Client: The target is a BON domain-containing protein from Flavihumibacter solisilvae, and the binder is a 93-residue minibinder. Here are both sequences.

Target: MGLIVALSACKPKDADIEKSIAGAISAYPGVSVTVNDGTATLTGEVADESTRSAVETAAKSVKGVKSVNNQLTVPPPPPPPVTINPDATLQQSVSTIITDMKLSKVNAAVSDGVITLTGEIKKAELPGLIQKLNEIKPKKIENKLVIK

Starting binder: SGVNTFIDIFNLYMDKPEYYSLKEMVDHLDGLGQLMSKEDQKEFFEPIEKLIKKYKGKDSEELKKKFLDEMKKLVDKYLEKVKKEEEEEEKNN

Predicted structure:
Amino acid sequence: MGLIVALSACKPKDADIEKSIAGAISAYPGVSVTVNDGTATLTGEVADESTRSAVETAAKSVKGVKSVNNQLTVPPPPPPPVTINPDATLQQSVSTIITDMKLSKVNAAVSDGVITLTGEIKKAELPGLIQKLNEIKPKKIENKLVIK
Amino acid sequence: SGVNTFIDIFNLYMDKPEYYSLKEMVDHLDGLGQLMSKEDQKEFFEPIEKLIKKYKGKDSEELKKKFLDEMKKLVDKYLEKVKKEEEEEEKNN
């Protein structure tokens, strides 16, 4: 019973490969490796699939590795946050008002809740435009329109 | 709010008085004030309504200047009141 295999279960070559893999993957917390007969088994949890693949590639790059059994898990990604850009919503409302009033020579830009109006308008249309734009509750209306 | 709309229309008339008659200004501002909520009418429009009645039915360039000057005083007084109230609320919070 002169086996060099003890209850520690690694051949000496596997143990050297295991140390090399541990060094190669040391940047990745929560990852464990075992090597048996040249096959590296990766276990643990990583943040995303890109990291899971990078760890596998790093393990494959180690001299002596015959194959990699990648048992790393990736938790489901959190749902993306729902963001509402208030300037984009305001811009859409302003554009609709301008289109509905048929003001083809009026341009509007929205920044930080401020509507800036440029271009040309008839005097009869200008008070109605201001009134309509106030209904969508901008922070301010800056009127730079020229009356024609 | 109906008050903000009123003030923005008044500011348009202050900025471009040559494009609009006194009759147009008075009739438009009166209409905006009459459509305000009861609370806004009490807080903002009541003193202004008296001025509007004084100029209703008139249409001269001399009276337009006087109307705009008198209206500016009332609007500025309201805006100063609101600014003071906002400052008091910030100190209490």

Consultant: The structures and the binding outcomes are all computed, the latter from a model's score for the interface; none of it is measured.

Client: The starting design is the first incumbent. What happens with T5L on the binder's helix 1 and E24A on its helix 2, made together?

Consultant: The pair is disfavored by the calculation, so the start remains the incumbent. In it, the binder's T5 packs against Q131 and N134 on a target helix, and E24 forms a salt bridge with the target's K123. The double mutant has no reliably predicted pose, so its new contacts can't be read. A likely factor is that alanine has no charge to offer K123, but the round doesn't separate that from the swap of a small polar threonine for a greasy leucine beside two polar residues.

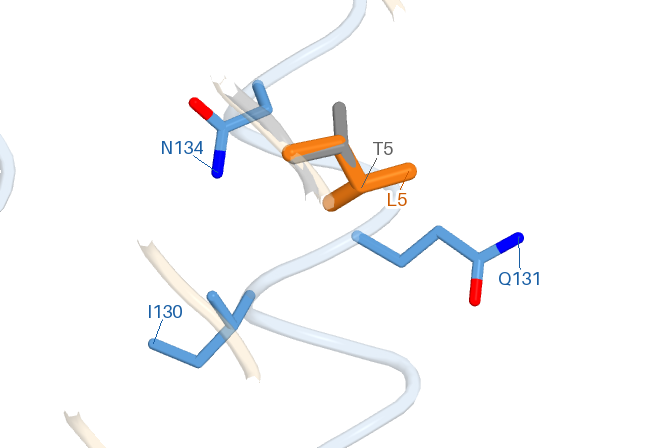
The T5L mutation, laid onto the earlier design's pose, near the target's I130, Q131 and N134, with the old side chain in gray, the new one in orange and target residues in blue. Dashes in these pictures mark polar contacts in a single prediction; the text follows the consensus of the predictions, so the two can differ.

Client: Next is K16N, in the loop after helix 1, together with E86R, far along on helix 4. How does that pair do?

Consultant: Predicted binding is improved, and both mutations carry forward. K16 packs on I147, in a loop of the target, and N16 still does. Position 86 has no lasting contact with the target as either glutamate or arginine. The contacts therefore don't explain the gain, and nothing here tells us which mutation earns it.

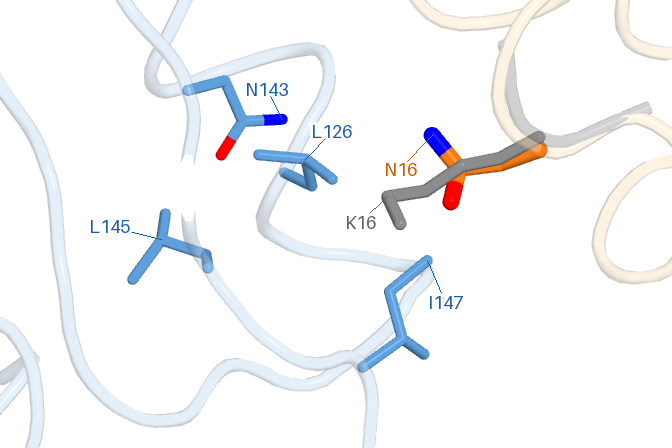
The K16N mutation, with the target's L126, N143, L145 and I147.

Client: From that incumbent, take N16S in the same loop and E24V on helix 2.

Consultant: This is strongly disfavored by the calculation, and the incumbent keeps N16 and E24. Before the change, N16 rests on the target's I147 while E24 pairs with K123. Afterwards the model can't place the complex with confidence. Valine, like alanine before it, can't answer the lysine's positive charge, which may be part of the trouble. Still, E24 has only been changed alongside another residue, so its own share is unknown.

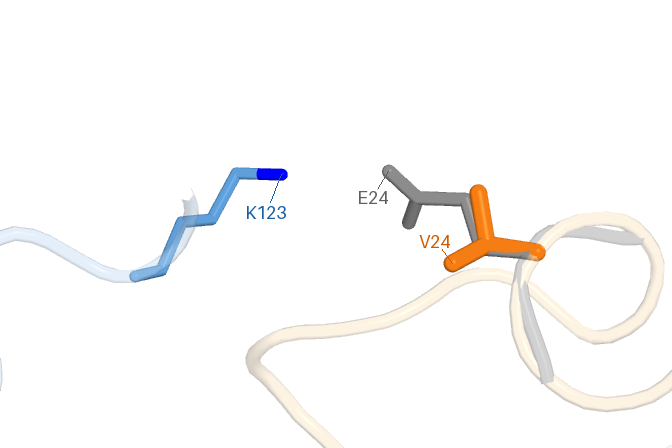
The E24V mutation, laid onto the earlier design's pose, beside the target's K123.

Client: What about a single mutation, L32K, toward the end of helix 2?

Consultant: Predicted binding is reduced, and L32 stays. The leucine packs on the target's Q131. The lysine reaches the same residue with a hydrogen bond, so the direct contact looks respectable. The losses are elsewhere: the binder's I9 no longer packs on P127, and its H28 gives up a hydrogen bond to Q131. One new polar contact probably doesn't repay those two.

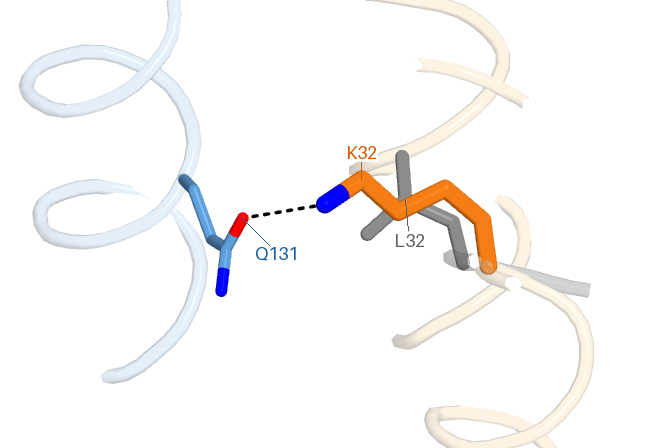
The L32K mutation, with the target's Q131.

Client: And L32P, at that same position?

Consultant: That one is disfavored too, so the incumbent is unchanged. Proline has no lasting contact with the target, whereas leucine touches Q131. D8 on the binder's helix 1 gains packing on I130, but I9 again loses P127 and H28 again loses Q131. Proline is a poor fit inside a helix, which may disturb the neighborhood. The two losses shared with L32K suggest that position 32 helps hold the surrounding contacts in place.

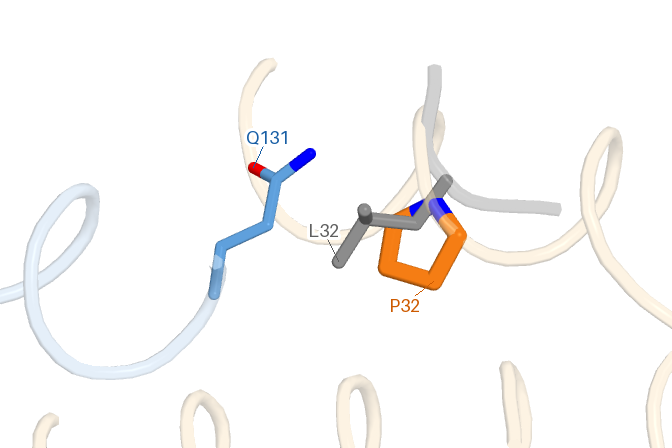
The L32P mutation, with the target's Q131.

Client: Back to helix 1, with D8I and I9F side by side.

Consultant: Predicted binding is greatly reduced, and both original residues stay. D8 makes a hydrogen bond to the target's N134, and I9 packs on P127 and I130. With both replaced, no trustworthy pose emerges. Isoleucine can't supply the hydrogen bond that aspartate gives N134, which is a plausible cause. Phenylalanine is also bulkier than isoleucine, and the round can't apportion the damage.

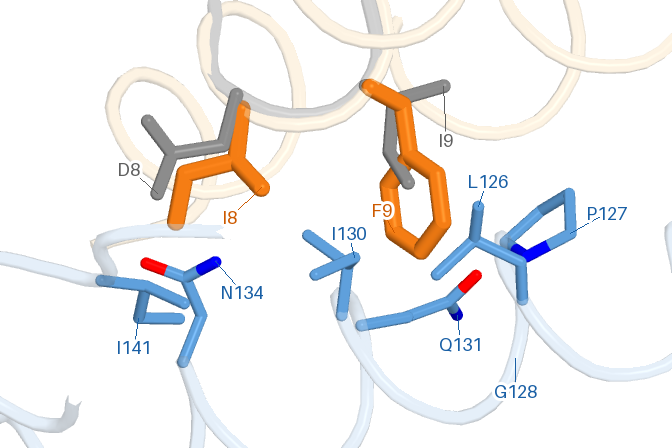
The D8I and I9F mutations, laid onto the earlier design's pose, among the target's L126, P127, G128, I130, Q131, N134 and I141.

Client: Now Y20F, in the loop between helices 1 and 2. It removes just a hydroxyl group.

Consultant: It is strongly disfavored by the calculation, and Y20 stays. In the incumbent, the tyrosine side chain hydrogen-bonds to the backbone of the target's K123 and also packs on K123, P127 and I147. Phenylalanine keeps the ring but can't make that hydrogen bond, and the predicted pose is no longer dependable. Since this is the only change, the hydroxyl appears to matter a great deal.

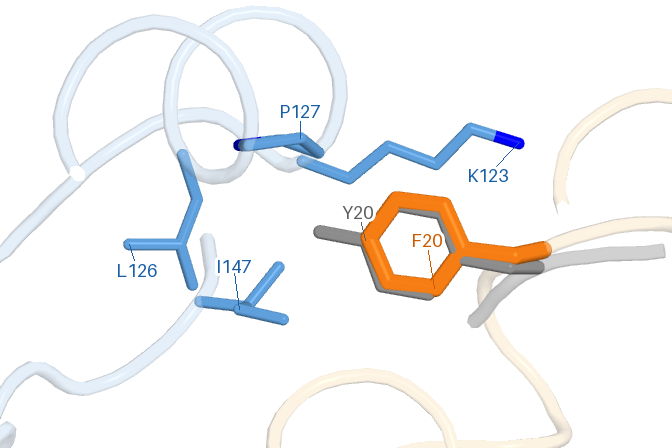
The Y20F mutation, with the target's K123, L126, P127 and I147.

Client: How does L12V fare, on helix 1?

Consultant: Predicted binding is improved, and V12 joins the incumbent. L12 packs on the target's L126 and P127; the shorter valine keeps L126 and exchanges P127 for I130. Nearby, I9 adds packing on Q131. The likely reading is that a smaller greasy side chain fits this patch better.

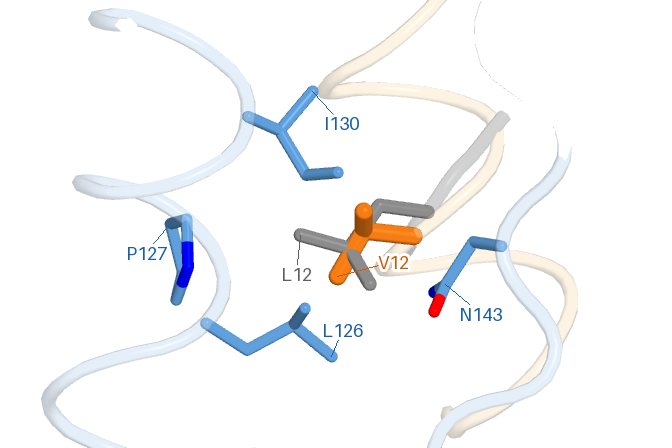
The L12V mutation, with the target's L126, P127, I130 and N143.

Client: Two residues further along the helix, try M14A.

Consultant: The calculation favors it, and A14 is carried forward. Neither methionine nor alanine has a lasting contact with the target, so the interface doesn't account for the gain. Alanine suits helices well, and a steadier binder is one possibility, but that is a guess.

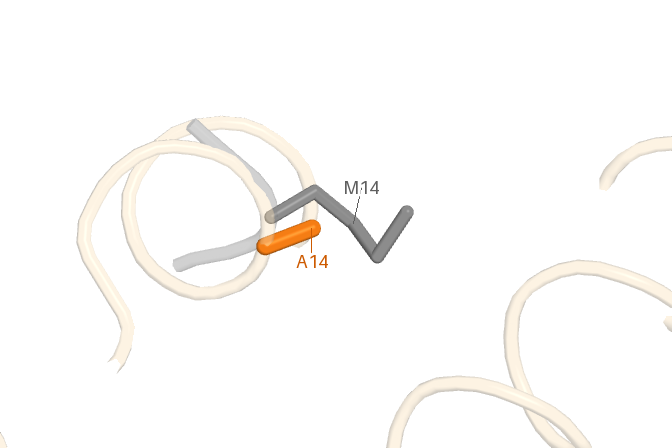
The M14A mutation, with no target residue close enough to be drawn.

Client: Then Y19K, in the loop right beside Y20.

Consultant: Predicted binding drops sharply, and Y19 stays. The tyrosine packs on the target's K123 and I147, while its backbone makes a hydrogen bond to K123. With lysine there, the model finds no pose it can trust. The backbone link doesn't belong to the side chain, so the loss of the aromatic ring is the likelier problem, perhaps made worse by setting one positive charge near another.

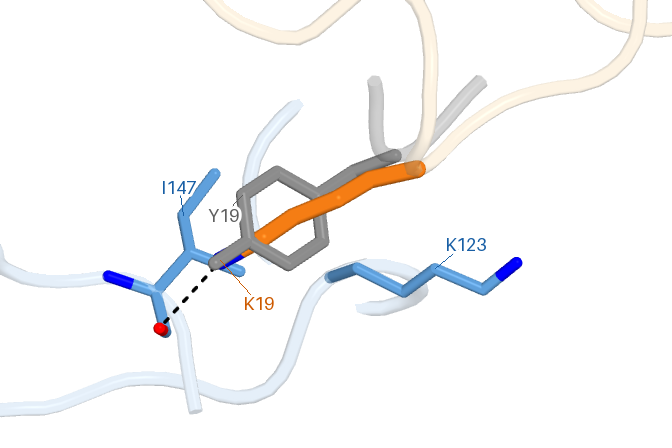
The Y19K mutation, with the target's K123 and I147.

Client: Y20 has been tested as phenylalanine. What does Y20L do?

Consultant: It is strongly disfavored, and the tyrosine remains. Leucine gives up the hydrogen bond to K123's backbone and the aromatic ring as well, and the complex again lacks a convincing pose. Both replacements lack the hydroxyl, which fits the idea that this hydrogen bond is important.

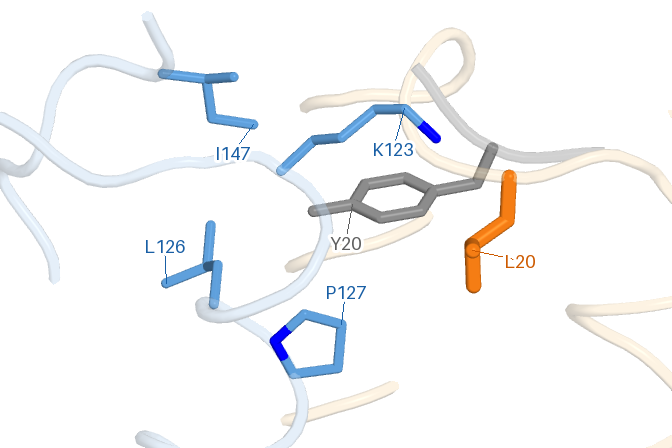
The Y20L mutation, laid onto the earlier design's pose, with the target's K123, L126, P127 and I147.

Client: Suppose Y20F returns, this time with V12A on helix 1.

Consultant: Predicted binding is reduced, so V12 and Y20 both stay. This time the contacts can be read. F20 still packs on K123, P127 and I147 but lacks the hydrogen bond. A12 holds on to L126 and loses I130, as a smaller side chain might. I9 and H28 both lose their contacts with Q131, while E24 gains a salt bridge to K123 that evidently doesn't make up the difference. Y20F is harmful on its own in an earlier incumbent, but how much V12A adds is unclear.

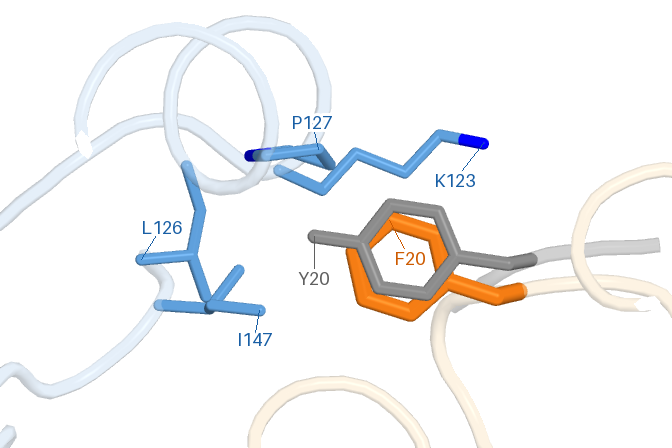
The Y20F mutation, with the target's K123, L126, P127 and I147.

Client: Away from those positions, consider Q34H and L35K, neighbors at the end of helix 2.

Consultant: The pair is favored by the calculation, and both mutations enter the incumbent. None of the four side chains, old or new, has a lasting contact with the target. The interface is silent on the cause, and the two changes can't be told apart.

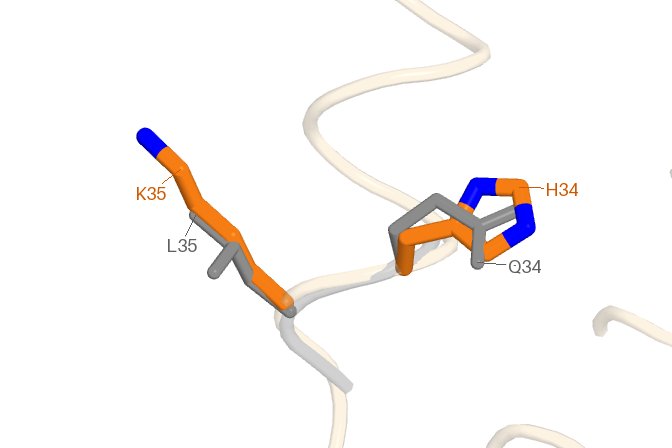
The Q34H and L35K mutations, with no target residue close enough to be drawn.

Client: What if D8T on helix 1 is combined with Y19N in the loop?

Consultant: Predicted binding is greatly reduced, and the incumbent keeps D8 and Y19. D8 supplies the hydrogen bond to N134; Y19 supplies packing on K123 and I147 plus its backbone hydrogen bond to K123. The double mutant has no pose worth interpreting. Asparagine, like lysine, has no aromatic ring to cover K123 and I147, a probable contributor. What D8T does by itself remains open.

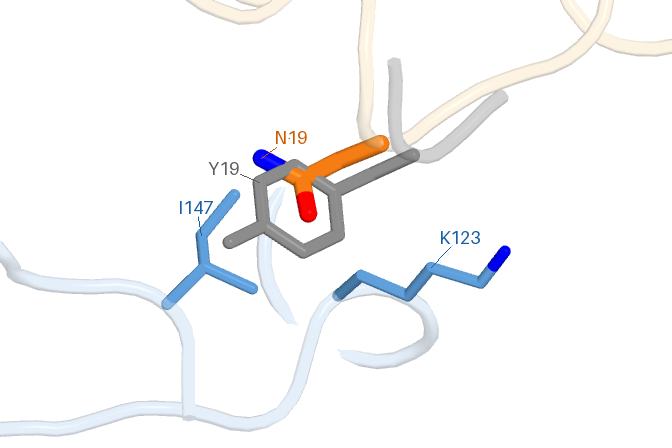
The Y19N mutation, with the target's K123 and I147.

Client: Helix 1 also offers N11K and A14S.

Consultant: Predicted binding is essentially unchanged, so the incumbent stands with N11 and A14. Neither position has a lasting contact with the target before or after, which is consistent with so little effect.

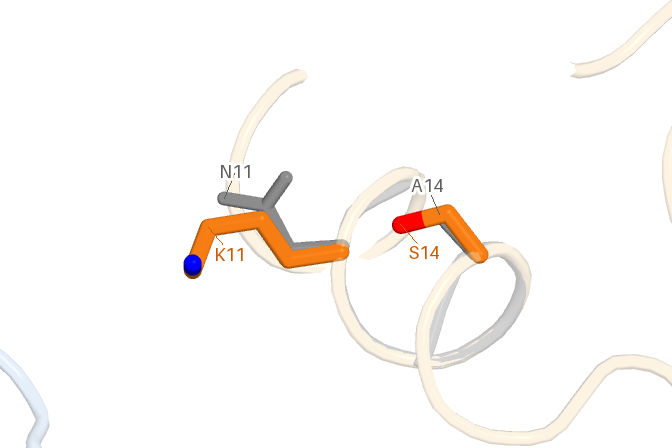
The N11K and A14S mutations, with no target residue close enough to be drawn.

Client: And N4F near the start of helix 1, paired with Y13A further along it?

Consultant: The calculation strongly disfavors the pair, and both original residues stay. N4 only grazes the target's N134, but Y13 packs on P127. No credible pose survives the double change. Alanine is too small to replace the tyrosine's packing, a likely part of the loss, though the bulky phenylalanine at position 4 could also contribute.

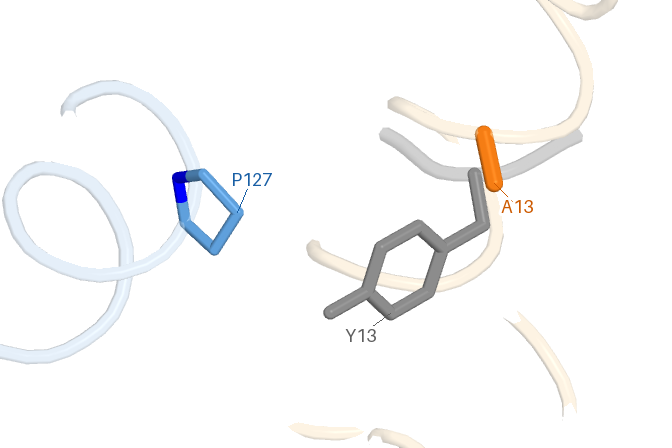
The Y13A mutation, with the target's P127.

Client: So which design stands at the end, and how does it compare with the start?

Consultant: The incumbent after the Q34H and L35K round is the overall best. It carries K16N, E86R, L12V, M14A, Q34H and L35K, and its predicted binding is far better than the start's, with a confidently modelled interface.

Final binder: SGVNTFIDIFNVYADNPEYYSLKEMVDHLDGLGHKMSKEDQKEFFEPIEKLIKKYKGKDSEELKKKFLDEMKKLVDKYLEKVKKEREEEEKNN

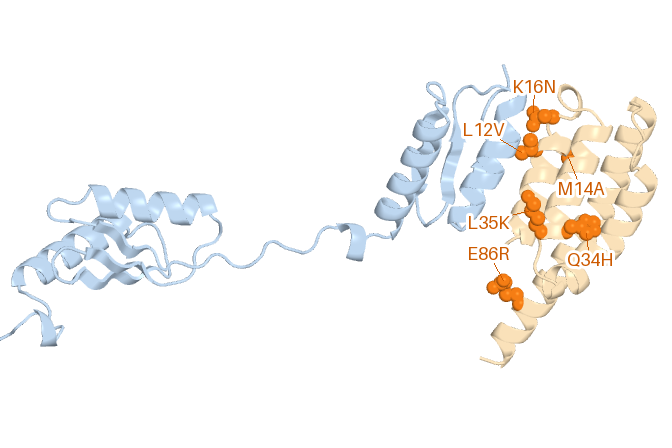
The whole final complex, with the target in pale blue, the binder in pale orange and the side chains that differ from the start as orange spheres.

Client: What does this target want from a binder?

Consultant: The predictions favor two tyrosines in the loop after helix 1. Y20 needs both its ring, against K123, P127 and I147, and its hydroxyl, for the backbone of K123; phenylalanine and leucine each fail there alone. Y19 needs an aromatic side chain over K123 and I147. Lysine fails there alone, and asparagine fails in company with D8T.

Along helix 1, the target's L126, P127 and I130 call for greasy side chains of the right size. At position 12, valine is favored over leucine, while alanine is tested only beside Y20F. I9 and Y13 pack on this patch too, and D8 offers a hydrogen bond to N134. Keeping all three is prudent, though each has been changed only in combination. The same caution covers T5, next to Q131 and N134, and N16, against I147.

On helix 2, leucine at position 32 is favored over lysine and proline, and H28's hydrogen bond to Q131 is worth protecting, though H28 itself is never mutated. E24 can pair with K123, but that salt bridge is missing from the final contacts, so it looks helpful at most, not essential.

Avoid stripping the loop of its tyrosines, placing a positive charge at position 19, or judging a mutation by its own new contact while its neighbors lose theirs. Positions away from the target also deserve testing: M14A improves the prediction without touching it, for reasons the contacts don't reveal.